Side-chain changes in a minibinder against a Sulfuracidifex cupin protein

The target is a cupin type-2 domain-containing protein from Sulfuracidifex, or possibly one domain of it: MEFFKATVDSVQREEVKIGDTKDTFIQWLVTKAQGSESYALRRFTMKPGGVITCHNHKYVETVYLLQGKLEVSVGNQKLQMEKDSYVFINKFVPHELKNIGNEEVVFLCVISYEDDMKIKALDKCPED

The starting design is a 65-residue minibinder with three helices: RRRKRRREFRKLFEEGIREAEEDGLDPEEYIYDMAKGYYNAYANTPYGDAAWEVFLKVLEEYRRR

The site lies in target loops. It combines the hydrophobic F92, V93, P94 and P126 with the polar N56 and N76, the backbone of G75, and a mix of lysines (K58, K91, K118, K120) and acidic residues (D115, D116, E127, D128). All structures and binding outcomes here come from computation, and none from measurement. Each variant changes the binder and is compared with the template, the best design up to that point.

The first variant is Y30R. Binder Y30, in helix 2, rests against target K58, F92 and D116 and hydrogen-bonds to D116. Predicted affinity decreases, and the starting design remains the template. The variant has no reliable docked position. Arginine could in principle pair with the aspartate, but it probably cannot replace the ring's fit against target F92.

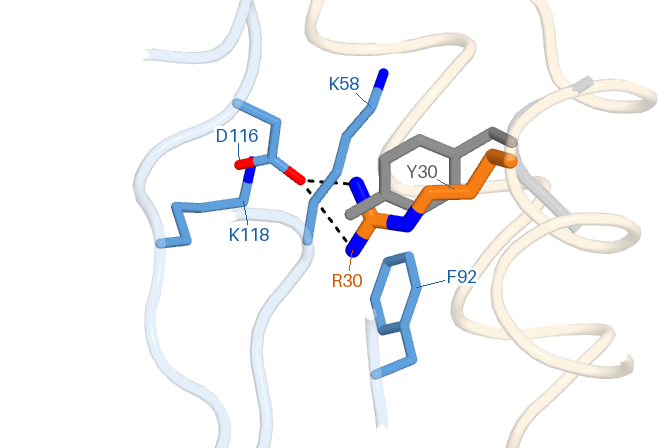
Y30R is shown with the old side chain in gray, the new one in orange, and target K58, F92, D116 and K118 in blue. Throughout, dashed lines are the polar contacts of just the one model drawn; a bond that most other predictions lack is treated as absent in the text.

L25Y+Y30V+D33R+Y47R alters the same tyrosine along with loop residue L25, which touches target D115; D33, which forms a salt bridge with target K91; and Y47, which lies on target P126 and D128. The complex is predicted to form far less readily, and its geometry is uncertain. Lost aromatic packing and a positive charge facing target K91 are plausible causes.

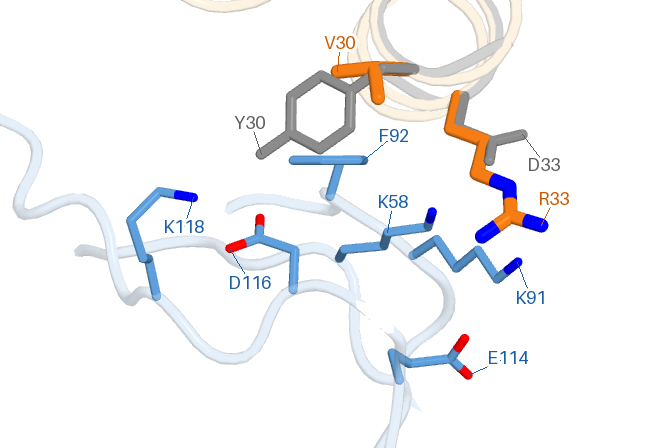
D33R and Y30V are overlaid on the template's pose near target K58, K91, F92 and D116.

E15W+Y30F+Y38F+Y42F replaces the helix 1 glutamate that pairs with target K120 and removes the hydroxyl from three tyrosines. Binder Y30 hydrogen-bonds to target D116, Y38 to target N56, and Y42 to the backbone of target G75 and P126. These changes are expected to weaken the complex greatly, and no dependable arrangement emerges. Since phenylalanine keeps the rings, the hydroxyls may matter, although E15W could share the blame.

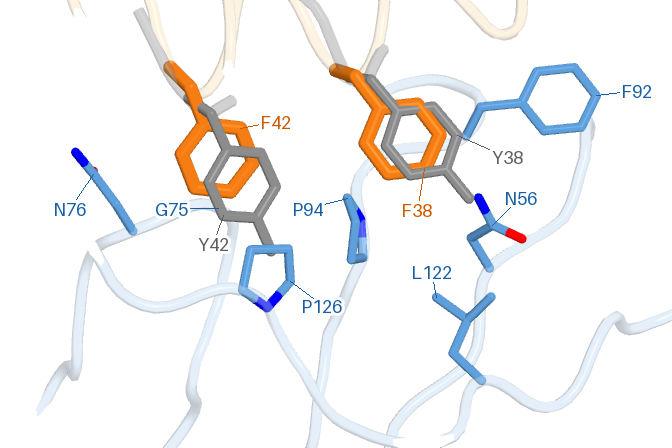
Y42F and Y38F appear with target N56, G75, N76, P94 and P126.

E15Q+D23G+Y30E+T45S changes Y30, the helix 1 partners of target K120 and K118, and a loop threonine that grazes target N76 and D128. Modelled binding suffers badly. The binder cannot be placed with confidence, perhaps because the salt-bridging charges are gone and E30 would bring a negative charge close to target D116.

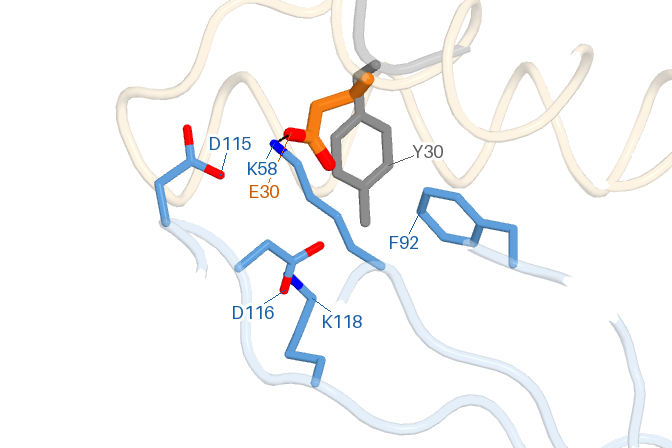
Y30E is shown among target K58, F92, D115, D116 and K118.

M34L changes a helix 2 methionine that lies against target F92. The variant is predicted to perform better than the template and takes its place. Binder L34 keeps that contact, while Y30 loses its packing against target D116 and Y42 its hydrogen bond to target G75. The contacts do not explain the gain, though the less flexible leucine may cost less to hold against the ring.

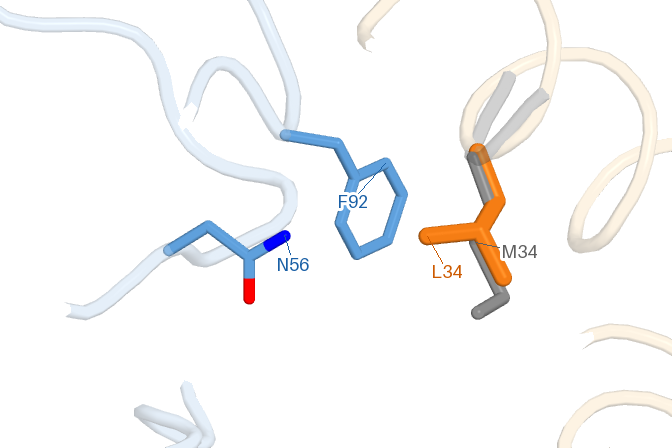
M34L is shown beside target N56 and F92.

R5E reverses the charge of a helix 1 residue that only brushes target D128. Predicted affinity is roughly maintained, and the change is not kept. Binder E5 makes no lasting target contact, suggesting that this position contributes little in this template.

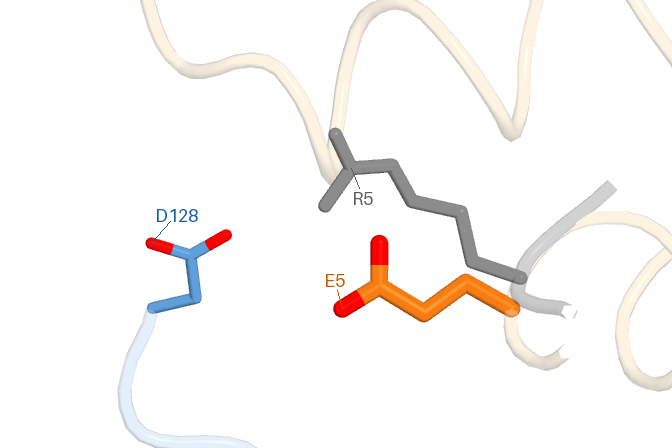
R5E is shown near target D128.

L34F+A41Y enlarges two helix 2 residues that touch target F92 and V93, respectively. The complex is expected to form much less readily. No well-defined pose results, and a likely reading is that one or both rings crowd a closely fitting surface.

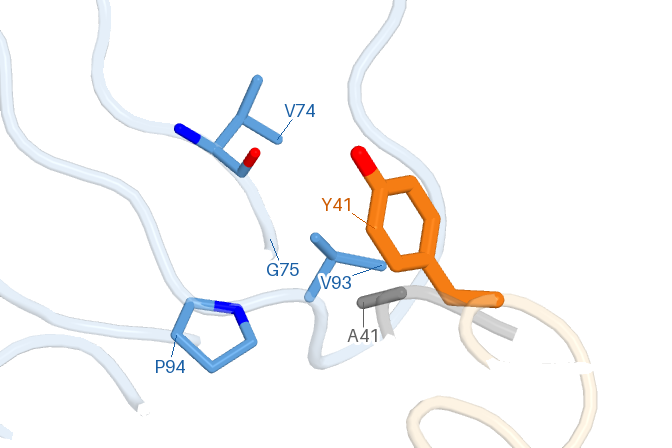
A41Y appears with target V74, G75, V93 and P94.

F13Y+A41G adds a hydroxyl to a helix 1 residue with no persistent target contact and removes the methyl group from the alanine beside target V93. The pair is expected to strengthen the complex, and both changes enter the template. Binder Y13 still does not engage the target, whereas G41 forms a backbone-to-backbone hydrogen bond with target N76. Glycine may let the main chains approach more closely, although its effect is not separated from that of F13Y.

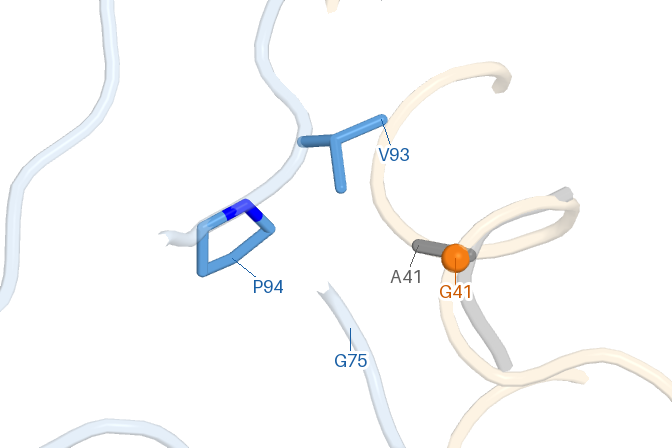
A41G appears with target G75, V93 and P94.

R5P+L12E+A43S+Y47G changes residues that lightly touch target D128, K120 and N76, respectively, and the helix 3 tyrosine covering target P126 and D128. Predicted binding suffers severely. Binder P5 has no stable contact, and E12, S43 and G47 merely graze target L122, N76 and D128. Binder Y42 regains its bond to target G75 and reaches target E127, and E29 moves away from the like-charged target D115. However, D33 loses its salt bridge to target K91 and Y38 its hydrogen bond to target N56. These losses, the missing side chain at position 47 and a proline in helix 1 may all contribute.

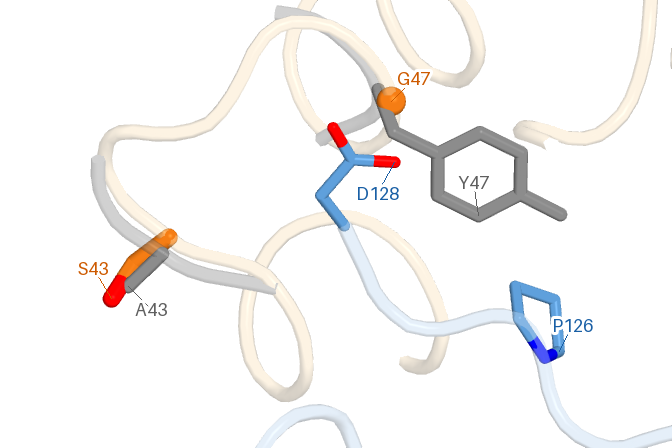
Y47G and A43S are shown with target P126 and D128.

E22A+D33E+Y39H+Y47I alters E22 and Y39, neither in steady contact, together with D33, next to target K91 and F92, and Y47, on target P126 and D128. The variant is predicted to outperform the template, and all four changes are carried forward. Binder I47 spans target P126, E127 and D128, E33 touches target F92 without the salt bridge to target K91, and A22 and H39 stay out of contact. Elsewhere, binder L12 and E15 re-engage target K120 and Y30 recovers its hydrogen bond to target D116, while T45 leaves target D128. Isoleucine may fit the target's C-terminal stretch better, but no single change can be credited.

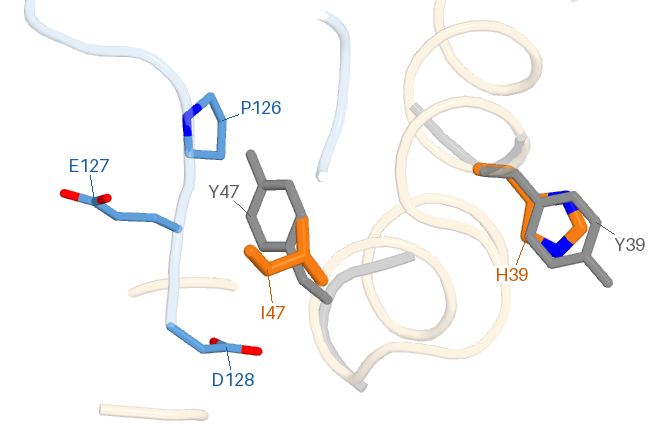
Y47I and Y39H are shown with target P126, E127 and D128.

L12G+E29M+E33D+L34F changes the leucine against target K120, the glutamate near target D115, and two neighbours on target F92. Computed affinity decreases sharply, with no trustworthy pose. Glycine may destabilize helix 1, and phenylalanine at position 34 is again a candidate for crowding.

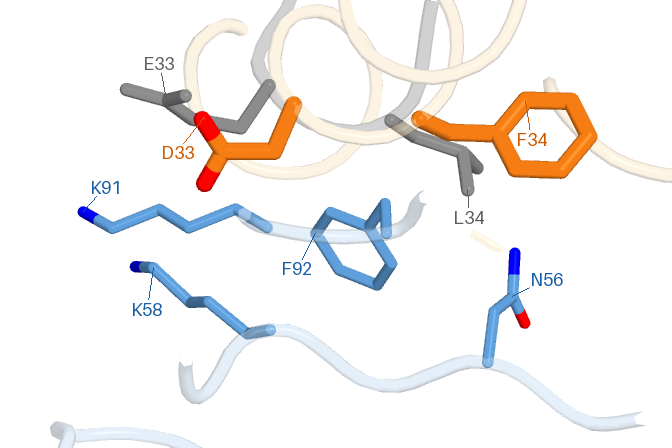
L34F and E33D are overlaid on the template's pose near target N56, K58, K91 and F92.

K4E reverses a helix 1 charge that has no regular partner on the target. The complex is predicted to form about as readily, and the template stands. Binder E4 also finds no partner, which probably explains the indifference.

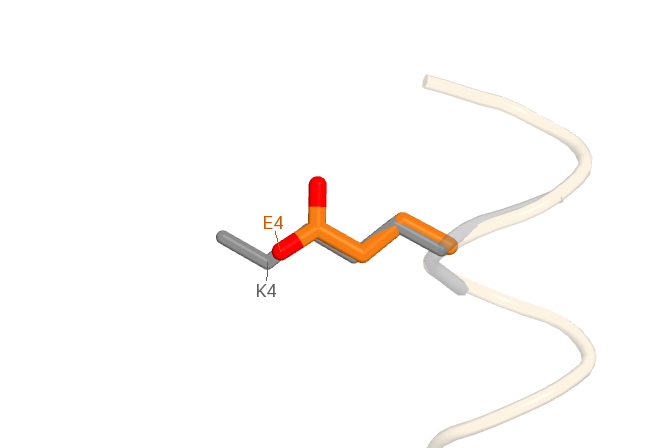
K4E is shown with no target residue close enough to draw.

R1W+L25R changes the N-terminal residue, which is free of steady contacts, and the loop leucine against target D115 and D116. The pair is expected to weaken the complex. Binder W1 stays free, while R25 keeps the packing and forms a salt bridge with target D116 but sits near the positive target K118. Binder E33 gains salt bridges to target K58 and K91, D23 and E29 lose their like-charge approaches, and R5 trades a salt bridge with target D128 for a hydrogen bond to the backbone of target E127. Much of this looks favorable, so the contacts explain the result poorly; repulsion from target K118 is one possibility.

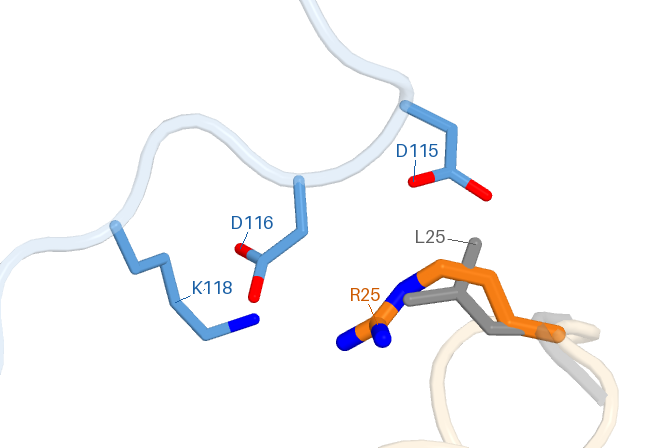
L25R appears with target D115, D116 and K118.

K11E+K57E reverses charges in helices 1 and 3, at positions without sustained target contact. Modelled binding is essentially unaffected, and neither change is kept. The glutamates stay off the interface. Binder L25 loses its contact with target D116, apparently at little cost.

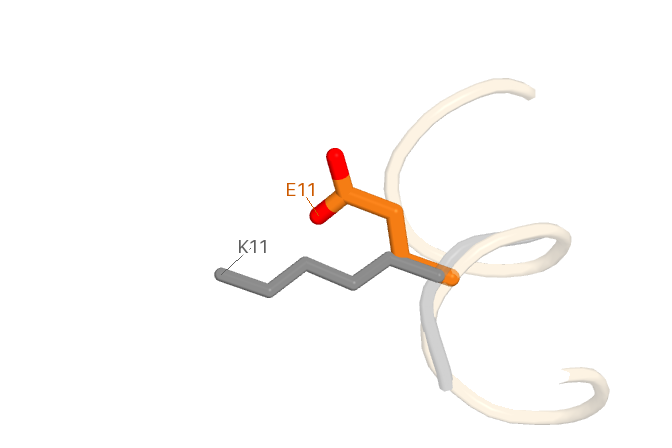
K11E is shown with no target residue within drawing range.

E19D shortens a helix 1 side chain that just reaches target K118. The variant is predicted to perform on par with the template, which is retained. Binder D19 makes no steady contact, L12 leaves target K120, and E29 moves away from target D115. These effects seem either minor or offsetting.

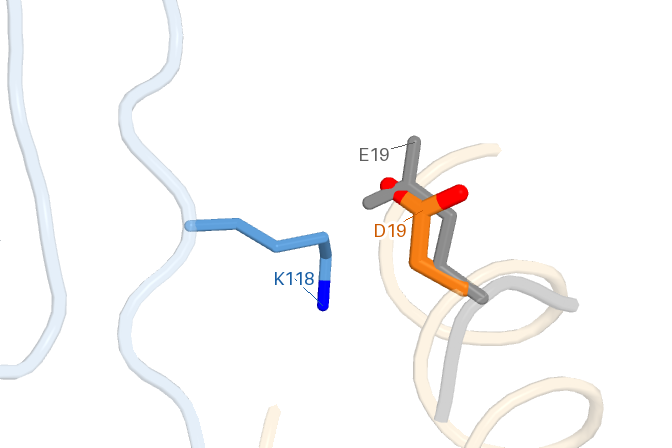
E19D is shown near target K118.

E19D+N44G repeats that shortening near target K118 and adds a change at a loop asparagine with no stable contact. Predicted affinity is again about maintained, and the template stays. Neither new residue holds the target, and the shifts seen with E19D alone recur. Binder Y38 now touches target P126 and T45 touches target N76, so added contacts need not raise predicted affinity.

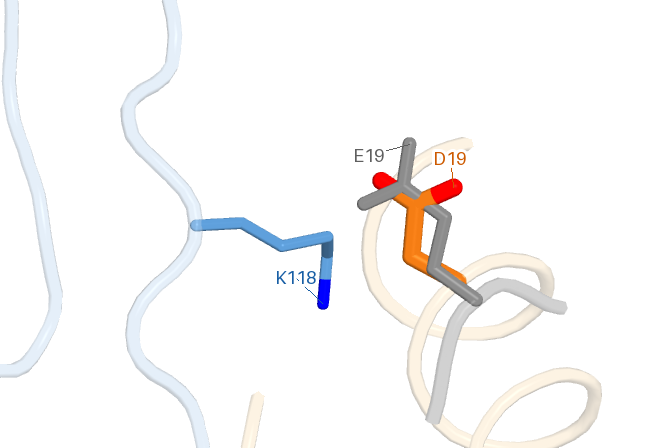
E19D, in the variant that also carries N44G, is shown near target K118.

L12Q+L25F+P46M+I47W changes the leucine on target K120, the leucine on target D115 and D116, a helix 3 proline skimming target D128, and the isoleucine along target P126 to D128. The complex is predicted to form far less readily. With no reliable pose, the cause is uncertain, but the larger rings at positions 25 and 47 may fit poorly.

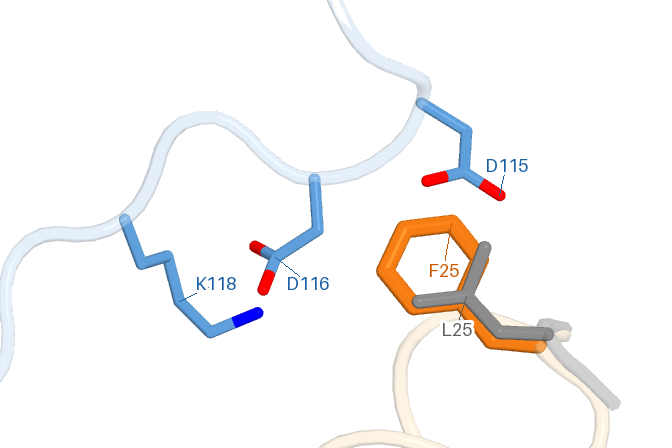
L25F appears with target D115, D116 and K118.

E33L+Y38L+G41F+P46Y changes the same proline and three helix 2 residues: E33 on target F92, Y38 on target N56 and P94, and G41, bonded to the backbone of target N76. The set is expected to weaken the complex greatly, and the binder has no clear placement. Leucine cannot supply the hydrogen bond of Y38, and a ring at position 41 probably obstructs close approach, as suspected for A41Y.

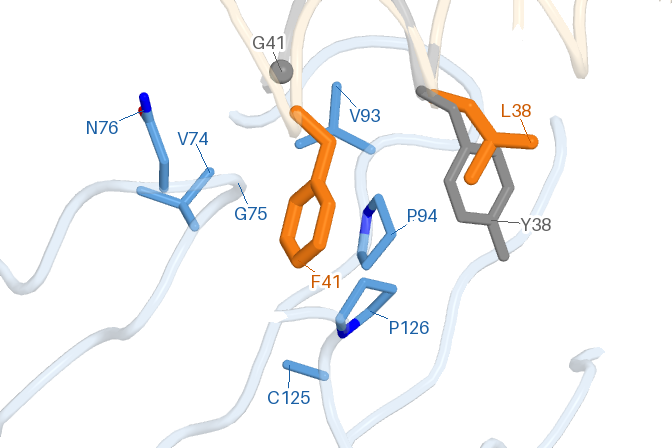
G41F and Y38L are overlaid on the template's pose near target G75, N76, V93, P94 and P126.

R5N+I47H replaces the arginine that now forms a salt bridge with target D128 and the isoleucine along target P126 to D128. Predicted binding suffers heavily. Binder N5 has no lasting contact and H47 touches only target P126, so the two changes together probably loosen the hold on the target's acidic C terminus.

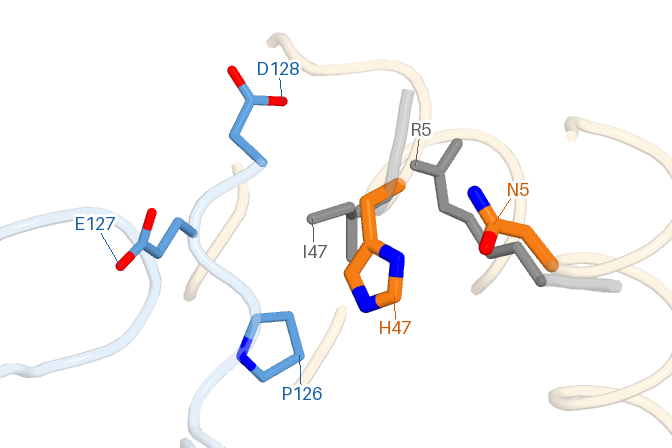
I47H and R5N are shown with target P126, E127 and D128.

The best design overall carries F13Y+E22A+D33E+M34L+Y39H+A41G+Y47I. It is predicted to bind far better than the starting design, and its interface is modelled with confidence. Its sequence is: RRRKRRREFRKLYEEGIREAEADGLDPEEYIYELAKGYHNGYANTPIGDAAWEVFLKVLEEYRRR

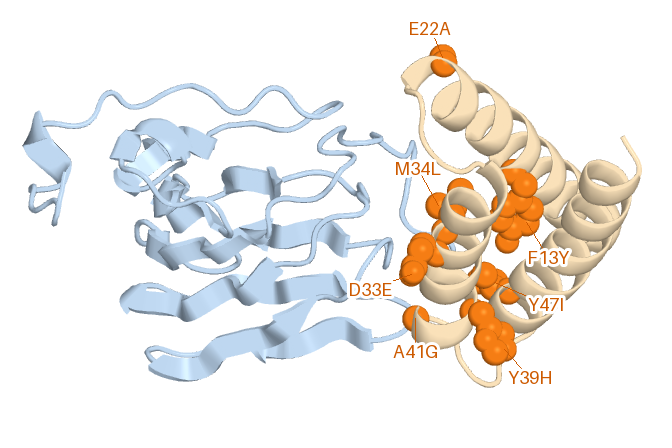
The final complex is shown with the target in pale blue, the binder in pale orange, and side chains that differ from the start as orange spheres.

The predictions favor an interface built on helix 2 and the loop after it. Binder tyrosines 30, 38 and 42 combine ring packing with hydrogen bonds to target D116, N56 and the backbone of G75 and P126, though only position 30 is tested alone. Leucine is preferred over methionine at binder position 34, where it joins Y30 and E33 around target F92. Glycine at binder position 41, beside target N76, and isoleucine at 47, along target P126 to D128, also appear favorable, although each arrives with other changes.

Around this core, the favored design keeps leucines at positions 12 and 25 and pairs binder R5, E15 and D23 with target D128, K120 and K118. Charge reversals away from the interface make little predicted difference. The predictions disfavor variants that replace the interface tyrosines, put aromatic rings at positions 25, 34 or 41, or give up contact with the target's C terminus, with the caution that most of this evidence comes from combined changes. Extra salt bridges do not by themselves assure better predicted binding.